# Reshaping a nanobody against UPF0235 protein A2103_04590

Let's begin with the surface our nanobody covers. It belongs to UPF0235 protein A2103_04590, from Gammaproteobacteria, and it is built largely of loops, with stretches of helix and strand. Charged and polar side chains mingle there with nonpolar ones.

Here is the target: MRSDNFYHWEKENLIVQVHAQPRAKRDEIAGVYDHALKVRIKAPPVDGKANDYLCRFLADQFEVPIRQVILKSGEHDRKKRFQIHAPQKLPKEISADDKQNRTR

And here is the starting nanobody: EVQLQASGGGLVQAGGSLRLSCAASGSSFKVAIMAWYRQSPGKERELVAKSSRFITEYADSVKGRFTISNDAAKNTVDLQMNSLKPEDTAVYYCNALPFPYYSGGSDLEEVWGQGTQVTVSS

Predicted complex (target, then binder):
Amino acid sequence: MRSDNFYHWEKENLIVQVHAQPRAKRDEIAGVYDHALKVRIKAPPVDGKANDYLCRFLADQFEVPIRQVILKSGEHDRKKRFQIHAPQKLPKEISADDKQNRTR
Amino acid sequence: EVQLQASGGGLVQAGGSLRLSCAASGSSFKVAIMAWYRQSPGKERELVAKSSRFITEYADSVKGRFTISNDAAKNTVDLQMNSLKPEDTAVYYCNALPFPYYSGGSDLEEVWGQGTQVTVSS
């Protein structure tokens, strides 16, 4: 597996470091920077609102119900760690930790 | 609601092979995780193999001998069991964690199928 230290798998759980950038023009995954997945969101940098918005955006991107997106740490920081249970879709920056190369 | 149907069990000689199949049916749904467990008499149920979209896990005792695979067209999960040993004798159960395709409100509820007996003779 290629080494990327911004995520790892714990069984079916994807653990991913996210760097949140609020007040963006659009919601998007903007690549990998400084060992984190950079995520731009339109939400203002108000704690609860930004975290809720980010969870919803991630749930959509990984195609899981919002309750399967869990903020593990970084509630008050831009660098946050998320657990995503059984994601059904992965962004291009994340590879399946899977030797059979399963898809769909 | 989702229902699981397991099949493919039977009697086989040591060294032989069997292929178990678990079919999921029900209303519109997507299966996030499917797994096979087994239980021998007097022992607790143990995981054999688990498959999600991107991650596969095997019990150490079956690695290299068993292969879990998905058939998206048939909505089934199969367990190919090769090089069978008498200690593989057990009732095998399939298990699924389904969720609907839509956004909005459905809870993840684990579902179990009926067991299928696998007996490996020496």
């Amino acid at each position: 597996m290629r080494s990327d230290n911004f995520y790892h798998w714990e069984k079916e759980n994807l653990i991913v470091q996210v760097h949140a950038q609020p007040r963006a023009k659009r919601d998007e995954i903007a690549g990998v920077y400084d060992h984190a997945l950079k995520v731009r969101i339109k939400a203002p940098p108000v704690d609860g609102k930004a975290n809720d918005y980010l969870c919803r955006f991630l749930a959509d991107q990984f195609e899981v119900p919002i309750r399967q997106v869990i903020l593990k740490s970084g509630e008050h920081d831009r660098k946050k760690r998320f657990q995503i249970h059984a994601p059904q879709k992965l962004p291009k920056e994340i590879s399946a930790d899977d030797k059979q190369n399963r898809t769909r | 609601e989702v229902q699981l149907q397991a099949s493919g069990g039977g009697l086989v000689q040591a060294g032989g092979s069997l292929r178990l199949s678990c079919a999921a049916s029900g209303s519109s749904f997507k299966v996030a995780i499917m797994a096979w467990y087994r239980q021998s008499p007097g022992k607790e149920r143990e995981l054999v193999a688990k498959s999600s979209r991107f991650i596969t896990e095997y019990a150490d005792s079956v690695k290299g001998r068993f292969t879990i695979s998905n058939d998206a067209a048939k909505n089934t999960v199969d367990l190919q069991m090769n090089s069978l040993k008498p200690e593989d004798t057990a009732v095998y159960y399939c298990n699924a964690l389904p969720f609907p395709y839509y956004s909005g409100g459905s809870d993840l509820e684990e579902v179990w199928g009926q067991g299928t007996q696998v007996t490996v003779s020496s």

Numbering runs sequentially along each chain, without an antibody scheme. Structures and outcomes alike come from computer prediction, and nothing is measured at the bench. Every swap is in the binder, and each candidate is compared with the reference, meaning the best design so far.

## F54K

We start in CDR2, the second binding loop, trading an aromatic ring for a flexible, positive lysine. The starting design cannot be placed reliably on the target, so we don't know what F54, or any of its other residues, touches. Predicted affinity falls. The candidate has no dependable placement either, which leaves the loss of nonpolar surface as only a possible cause.

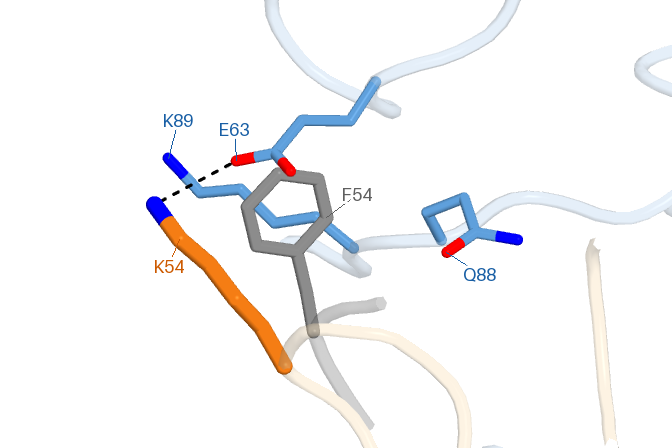
F54K near target E63, Q88 and K89, with the old binder laid onto the new pose, the old side chain gray, the new one orange and target residues blue. Throughout, dashed lines are the polar contacts of just the one model drawn; the text goes by what most predictions agree on, which may be fewer bonds.

## R53K

Next door in CDR2, arginine becomes lysine, keeping the positive charge while giving up the broad guanidinium group. Predicted affinity is essentially unchanged, and the starting design remains the reference. With the pose still uncertain, no contacts distinguish the two.

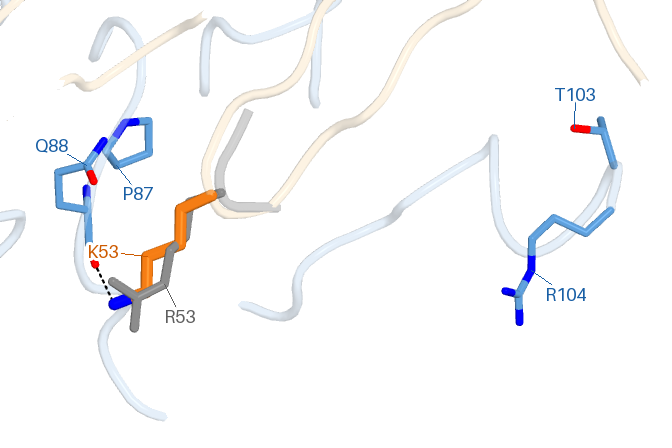
R53K with target P87, Q88, T103 and R104.

## I55D

Now a branched, oily side chain in CDR2 gives way to a short, negative one. This candidate is expected to be a weaker binder. Aspartate is costly to take out of water, but without a trustworthy pose we cannot tell whether that matters here.

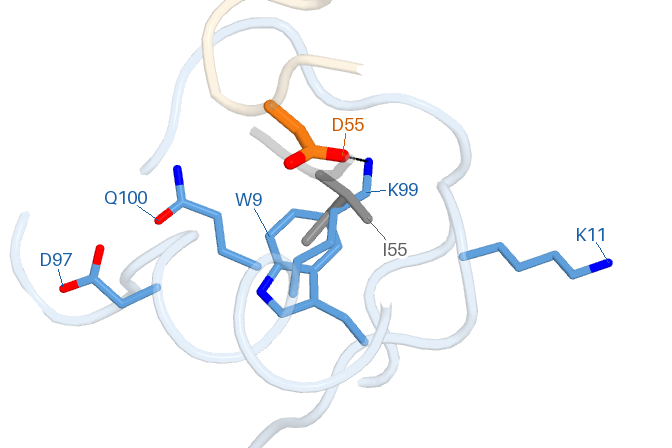
I55D with target W9, K11, D97, K99 and Q100.

## F54L and F99E

Two rings go at once: F54 in CDR2 becomes a smaller, still nonpolar leucine, and F99 in CDR3 becomes an acidic glutamate. The pair comes out behind in the prediction. The binder's position stays unresolved, and either swap could be responsible.

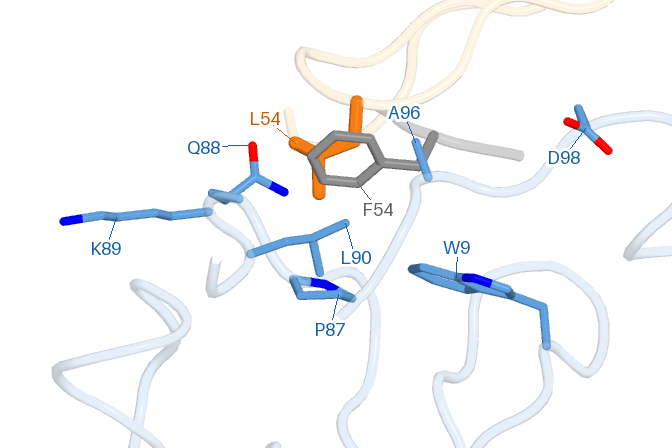
F54L among target residues including W9, P87, L90 and A96.

## D107G

In CDR3, glycine replaces aspartate, removing a negative charge and freeing the backbone. Predicted affinity is lower. Either the missing charge or a floppier loop might account for that, though we have no reliable contacts to consult.

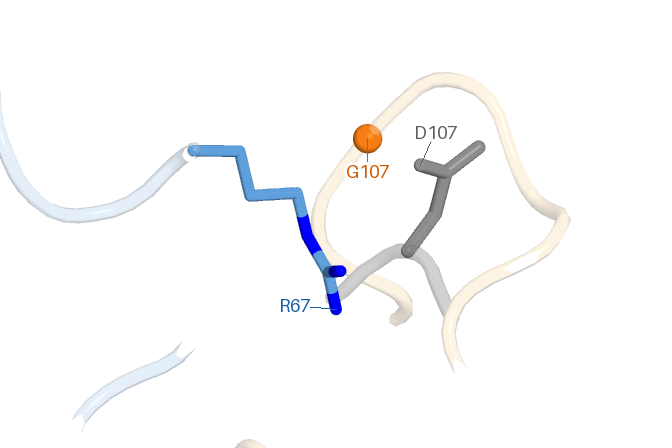
D107G beside target R67, with the old binder laid onto the new pose.

## F54W, I55Y and E57Q

Here CDR2 takes on larger aromatic side chains at 54 and 55 and loses its negative charge at 57. Together, these swaps lower predicted affinity. No convincing pose emerges, so we cannot separate the effect of bulk from that of charge.

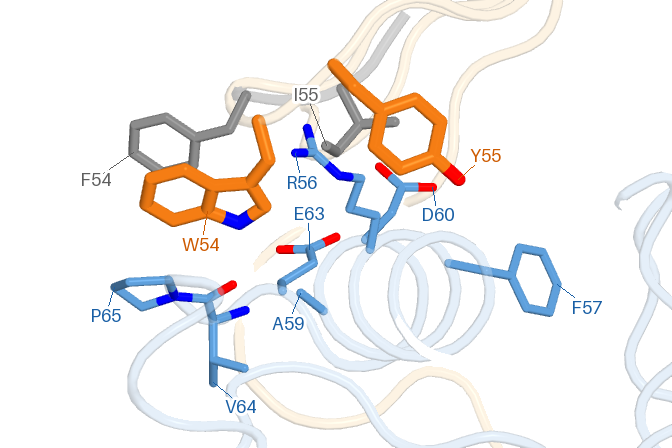
F54W and I55Y near target R56, F57, D60, E63 and P65, with the old binder superposed on the new pose.

## I55S and D107L

This candidate puts a small, polar serine in CDR2 and replaces the CDR3 aspartate with a nonpolar leucine. We get a weaker binder in the prediction. Its placement is again uncertain, and the result says little about either swap alone.

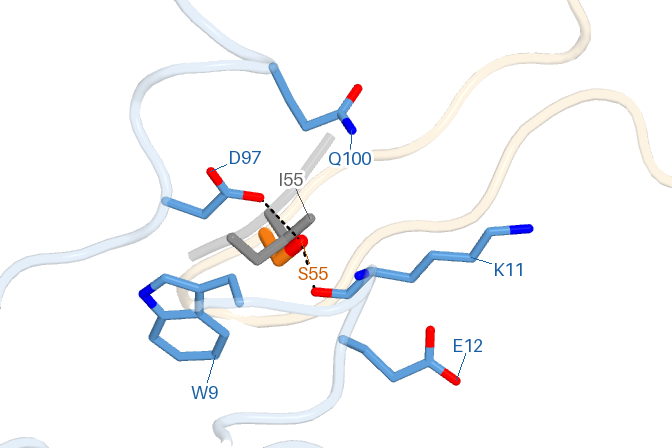
I55S with target W9, K11, E12, D97 and Q100.

## V31L, I33Y and R53L

Two side chains in CDR1 grow, one into an aromatic tyrosine, while CDR2 trades its arginine for an uncharged leucine. Predicted affinity drops. There is no dependable interface to explain why.

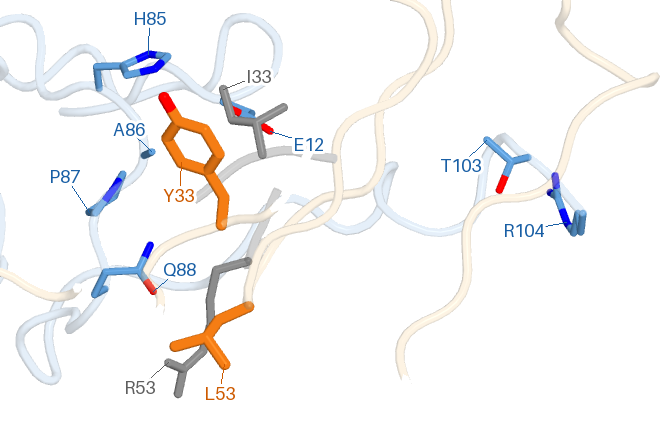
R53L and I33Y with target residues including E12, H85, A86 and Q88.

## A32K, F54V and S106D

All three loops change: CDR1 gains a positive charge, CDR2 exchanges a ring for a compact valine, and CDR3 gains a negative charge. The candidate comes out behind the starting design in the prediction. It finds no settled position on the target, so the cause stays open.

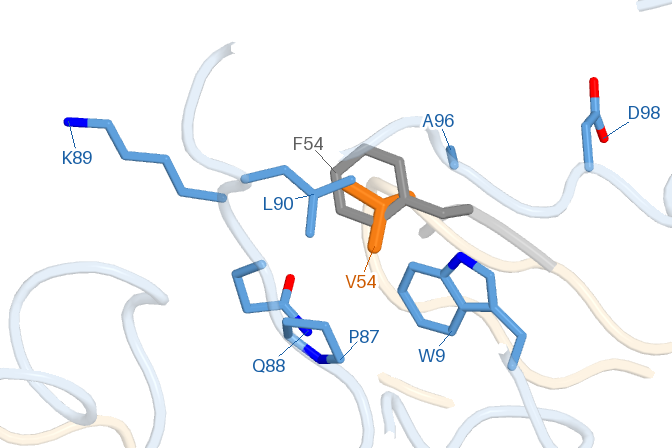
F54V among target residues including W9, P87, L90 and A96.

## I55T

At CDR2 position 55, threonine keeps the branching of isoleucine but is shorter and carries a hydroxyl. The isoleucine's contacts are unknown. Predicted affinity rises sharply, and this candidate becomes the reference.

Now we have a pose we can read. T55 rests against the target's W9, K11, E12 and D97, an aromatic ring amid charged side chains. Threonine plausibly suits that mixture, offering a methyl group for nonpolar contact and a hydroxyl that is comfortable in polar surroundings.

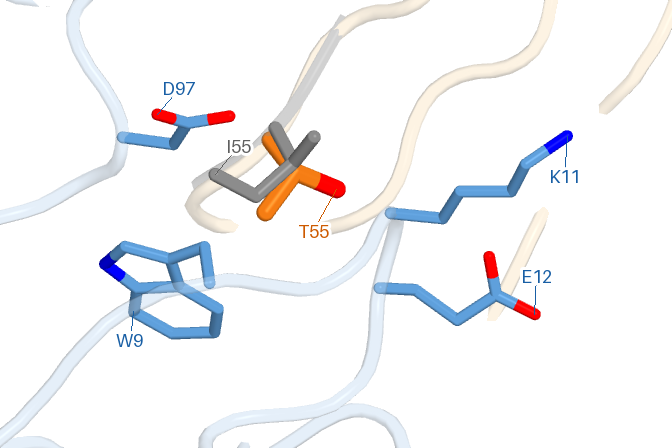
I55T with target W9, K11, E12 and D97.

## P98V and G105Y

In CDR3, a rigid proline becomes valine and a flexible glycine becomes tyrosine. Neither old residue holds a consistent contact with the target. The candidate is expected to be a stronger binder, so both swaps carry forward.

V98 makes no lasting contact either. Y105 grazes the target's P65, while the binder's P100 loses its contact with that same proline. The loop may be settling differently, but this exchange does not clearly explain the gain, and neither swap can claim it alone.

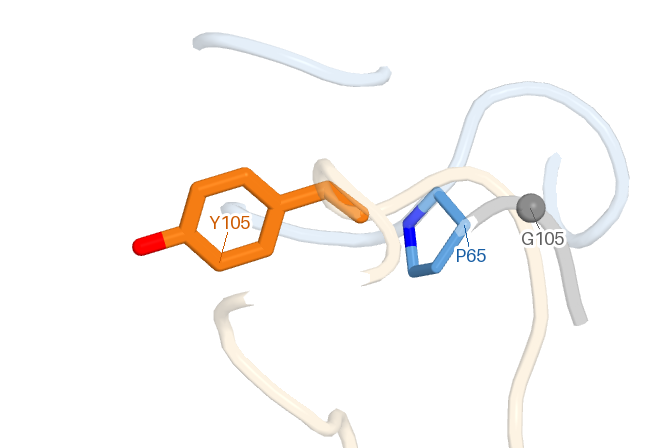
G105Y beside target P65, with the old binder laid onto the new pose.

## A32T, R53L and L108T

A32 in CDR1 brushes the target's A86 and Q88. R53 in CDR2 lies against Q88 and hydrogen bonds to its backbone, and L108 in CDR3 leans on target Q68. With all three swapped, predicted affinity is far lower, and we keep the reference.

The pose is no longer reliable. Leucine's side chain cannot supply arginine's hydrogen bond, and threonine at 108 offers less nonpolar surface. Either might contribute, as might the added bulk at 32.

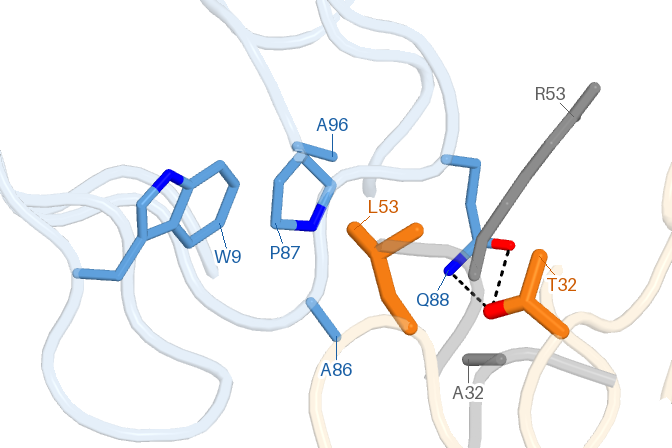
R53L and A32T with target W9, A86, P87, Q88 and A96.

## F54G and Y105S

F54 in CDR2 nestles among the target's W9, P87, Q88, K89, L90 and A96, and its backbone hydrogen bonds to that of D97. Y105 in CDR3 only skims target P65. Remove both rings, and predicted affinity falls steeply.

The binder loses its defined placement. Glycine has no side chain to fill the space that F54 occupies, making it the likelier culprit, although the accompanying serine keeps us from being sure.

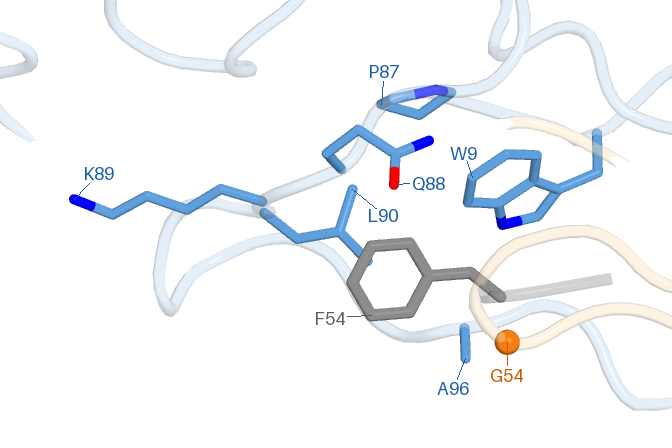
F54G with target W9, P87, Q88, K89, L90 and A96, the variant laid onto the earlier design's pose.

## T55S

In the current reference, T55 in CDR2 touches the target's W9, K11 and E12. Serine keeps its hydroxyl and drops its methyl. This candidate is expected to bind more weakly, so threonine stays.

S55 hydrogen bonds to the backbone of target K11 and contacts D97, but no longer fits against W9, K11 and E12. Apparently, a new hydrogen bond does not repay the close fit that the methyl provides.

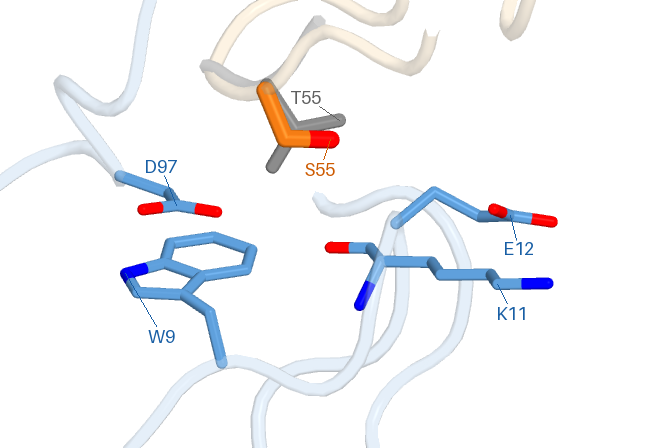
T55S with target W9, K11, E12 and D97.

## S52A

S52 in CDR2 makes only glancing contact with the target's E12, and alanine removes its hydroxyl. The swap comes out ahead in the prediction and joins the reference.

A52 touches E12 just as lightly, and elsewhere the binder's F99 loses contact with target V64. The contacts don't explain the improvement. Perhaps the hydroxyl sheds water without finding a good partner, a cost that alanine avoids.

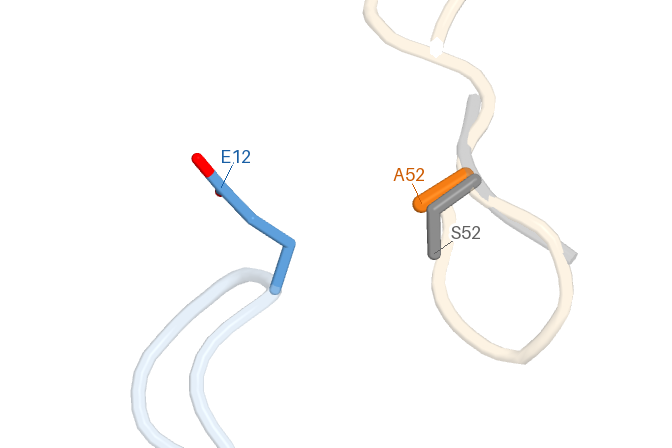
S52A beside target E12.

## P100N, Y101K and G104S

These swaps bring polar or charged side chains to CDR3, at positions where the reference has no persistent contact with the target. Predicted affinity is higher, and all three carry forward.

N100 and K101 still find no regular partner. S104, though, sits against the target's I66, with a hydrogen bond joining their backbones, and binder Y105 now meets I66 too. Since that bond doesn't use the serine hydroxyl, a change in loop shape is a reasonable explanation, and any of the swaps could contribute.

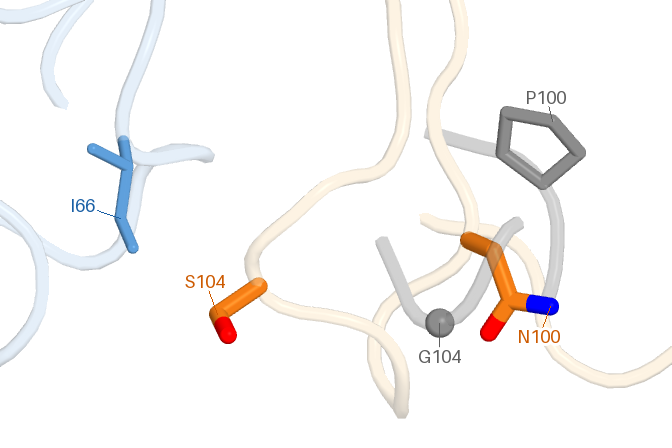
G104S and P100N with target I66, the old binder superposed on the new pose.

## T55V

Back in CDR2, T55 lies against the target's W9, K11, E12 and D97. Valine has nearly the same shape, with a methyl in place of the hydroxyl. Predicted affinity falls, and the reference stands.

V55 keeps W9, K11 and E12 as neighbors but exchanges D97 for target Q100. Shape alone seems insufficient: these charged surroundings probably prefer a partly polar side chain.

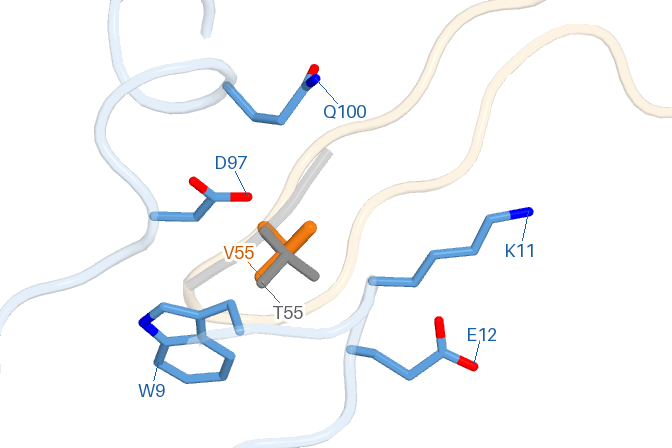
T55V with target W9, K11, E12, D97 and Q100.

## A52N and E57K

A52 just reaches the target's E12. E57, also in CDR2, rests on target K11 and forms a salt bridge with it, while lying close to the like-charged E12. The swaps enlarge the first residue and reverse the charge of the second. The result is expected to be a much weaker binder, and neither swap is kept.

No reliable pose remains. Lysine at 57 could ease repulsion from E12, but it would forfeit the salt bridge and face the positive K11. Crowding by asparagine at 52 may also play a part.

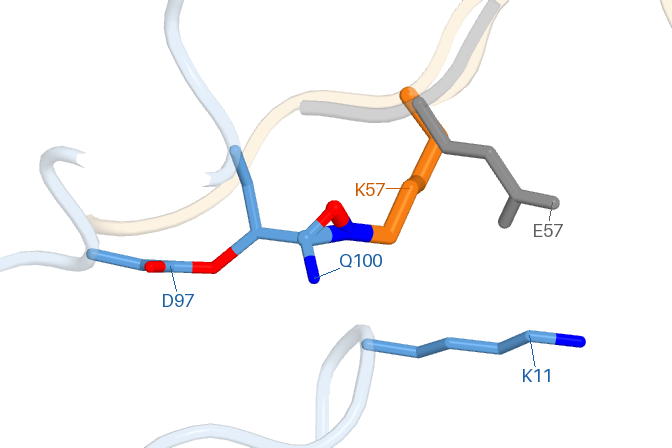
E57K with target K11, D97 and Q100.

## S52A, I55T, P98V, P100N, Y101K, G104S and G105Y together

These swaps make up the best design overall, which has a confidently modelled interface and a far higher predicted affinity than the start.

Here is its sequence: EVQLQASGGGLVQAGGSLRLSCAASGSSFKVAIMAWYRQSPGKERELVAKSARFTTEYADSVKGRFTISNDAAKNTVDLQMNSLKPEDTAVYYCNALVFNKYSSYSDLEEVWGQGTQVTVSS

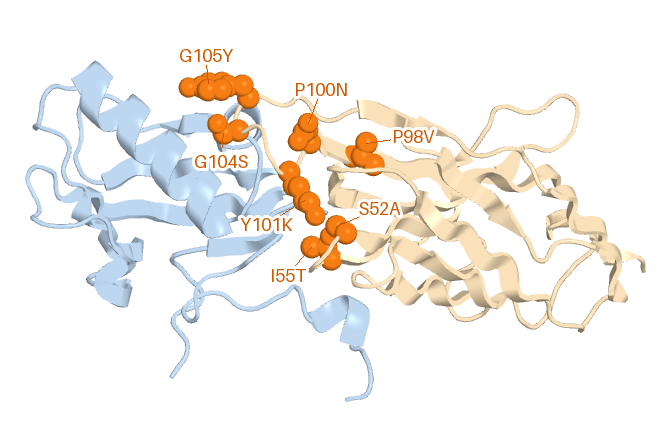
The whole final complex, with the target pale blue, the binder pale orange and the side chains that differ from the start as orange spheres.

So what does this target want from a binder? In CDR2, the predictions favor threonine at 55, small, branched and partly polar, against target W9, K11, E12 and D97. Beside it, they favor keeping phenylalanine at 54 to fill the space by target W9, P87 and L90, and they prefer alanine to serine at 52. In CDR3, they favor a loop that brings S104 and Y105 onto target I66, while F99 meets target P65 and Q88, and L108 meets Q68.

Complementary charges complete the modelled interface. Binder K30, K50, E57 and D107 pair with target E63, E12, K11 and R67, respectively, although no swap isolates those bridges in this pose.

The predictions argue against isoleucine, valine, serine or aspartate at 55, lysine at 54 and glycine at 107. With less certainty, because the swaps come in groups, they also discourage shrinking or enlarging F54, putting leucine at 53, and reversing the charge at 57.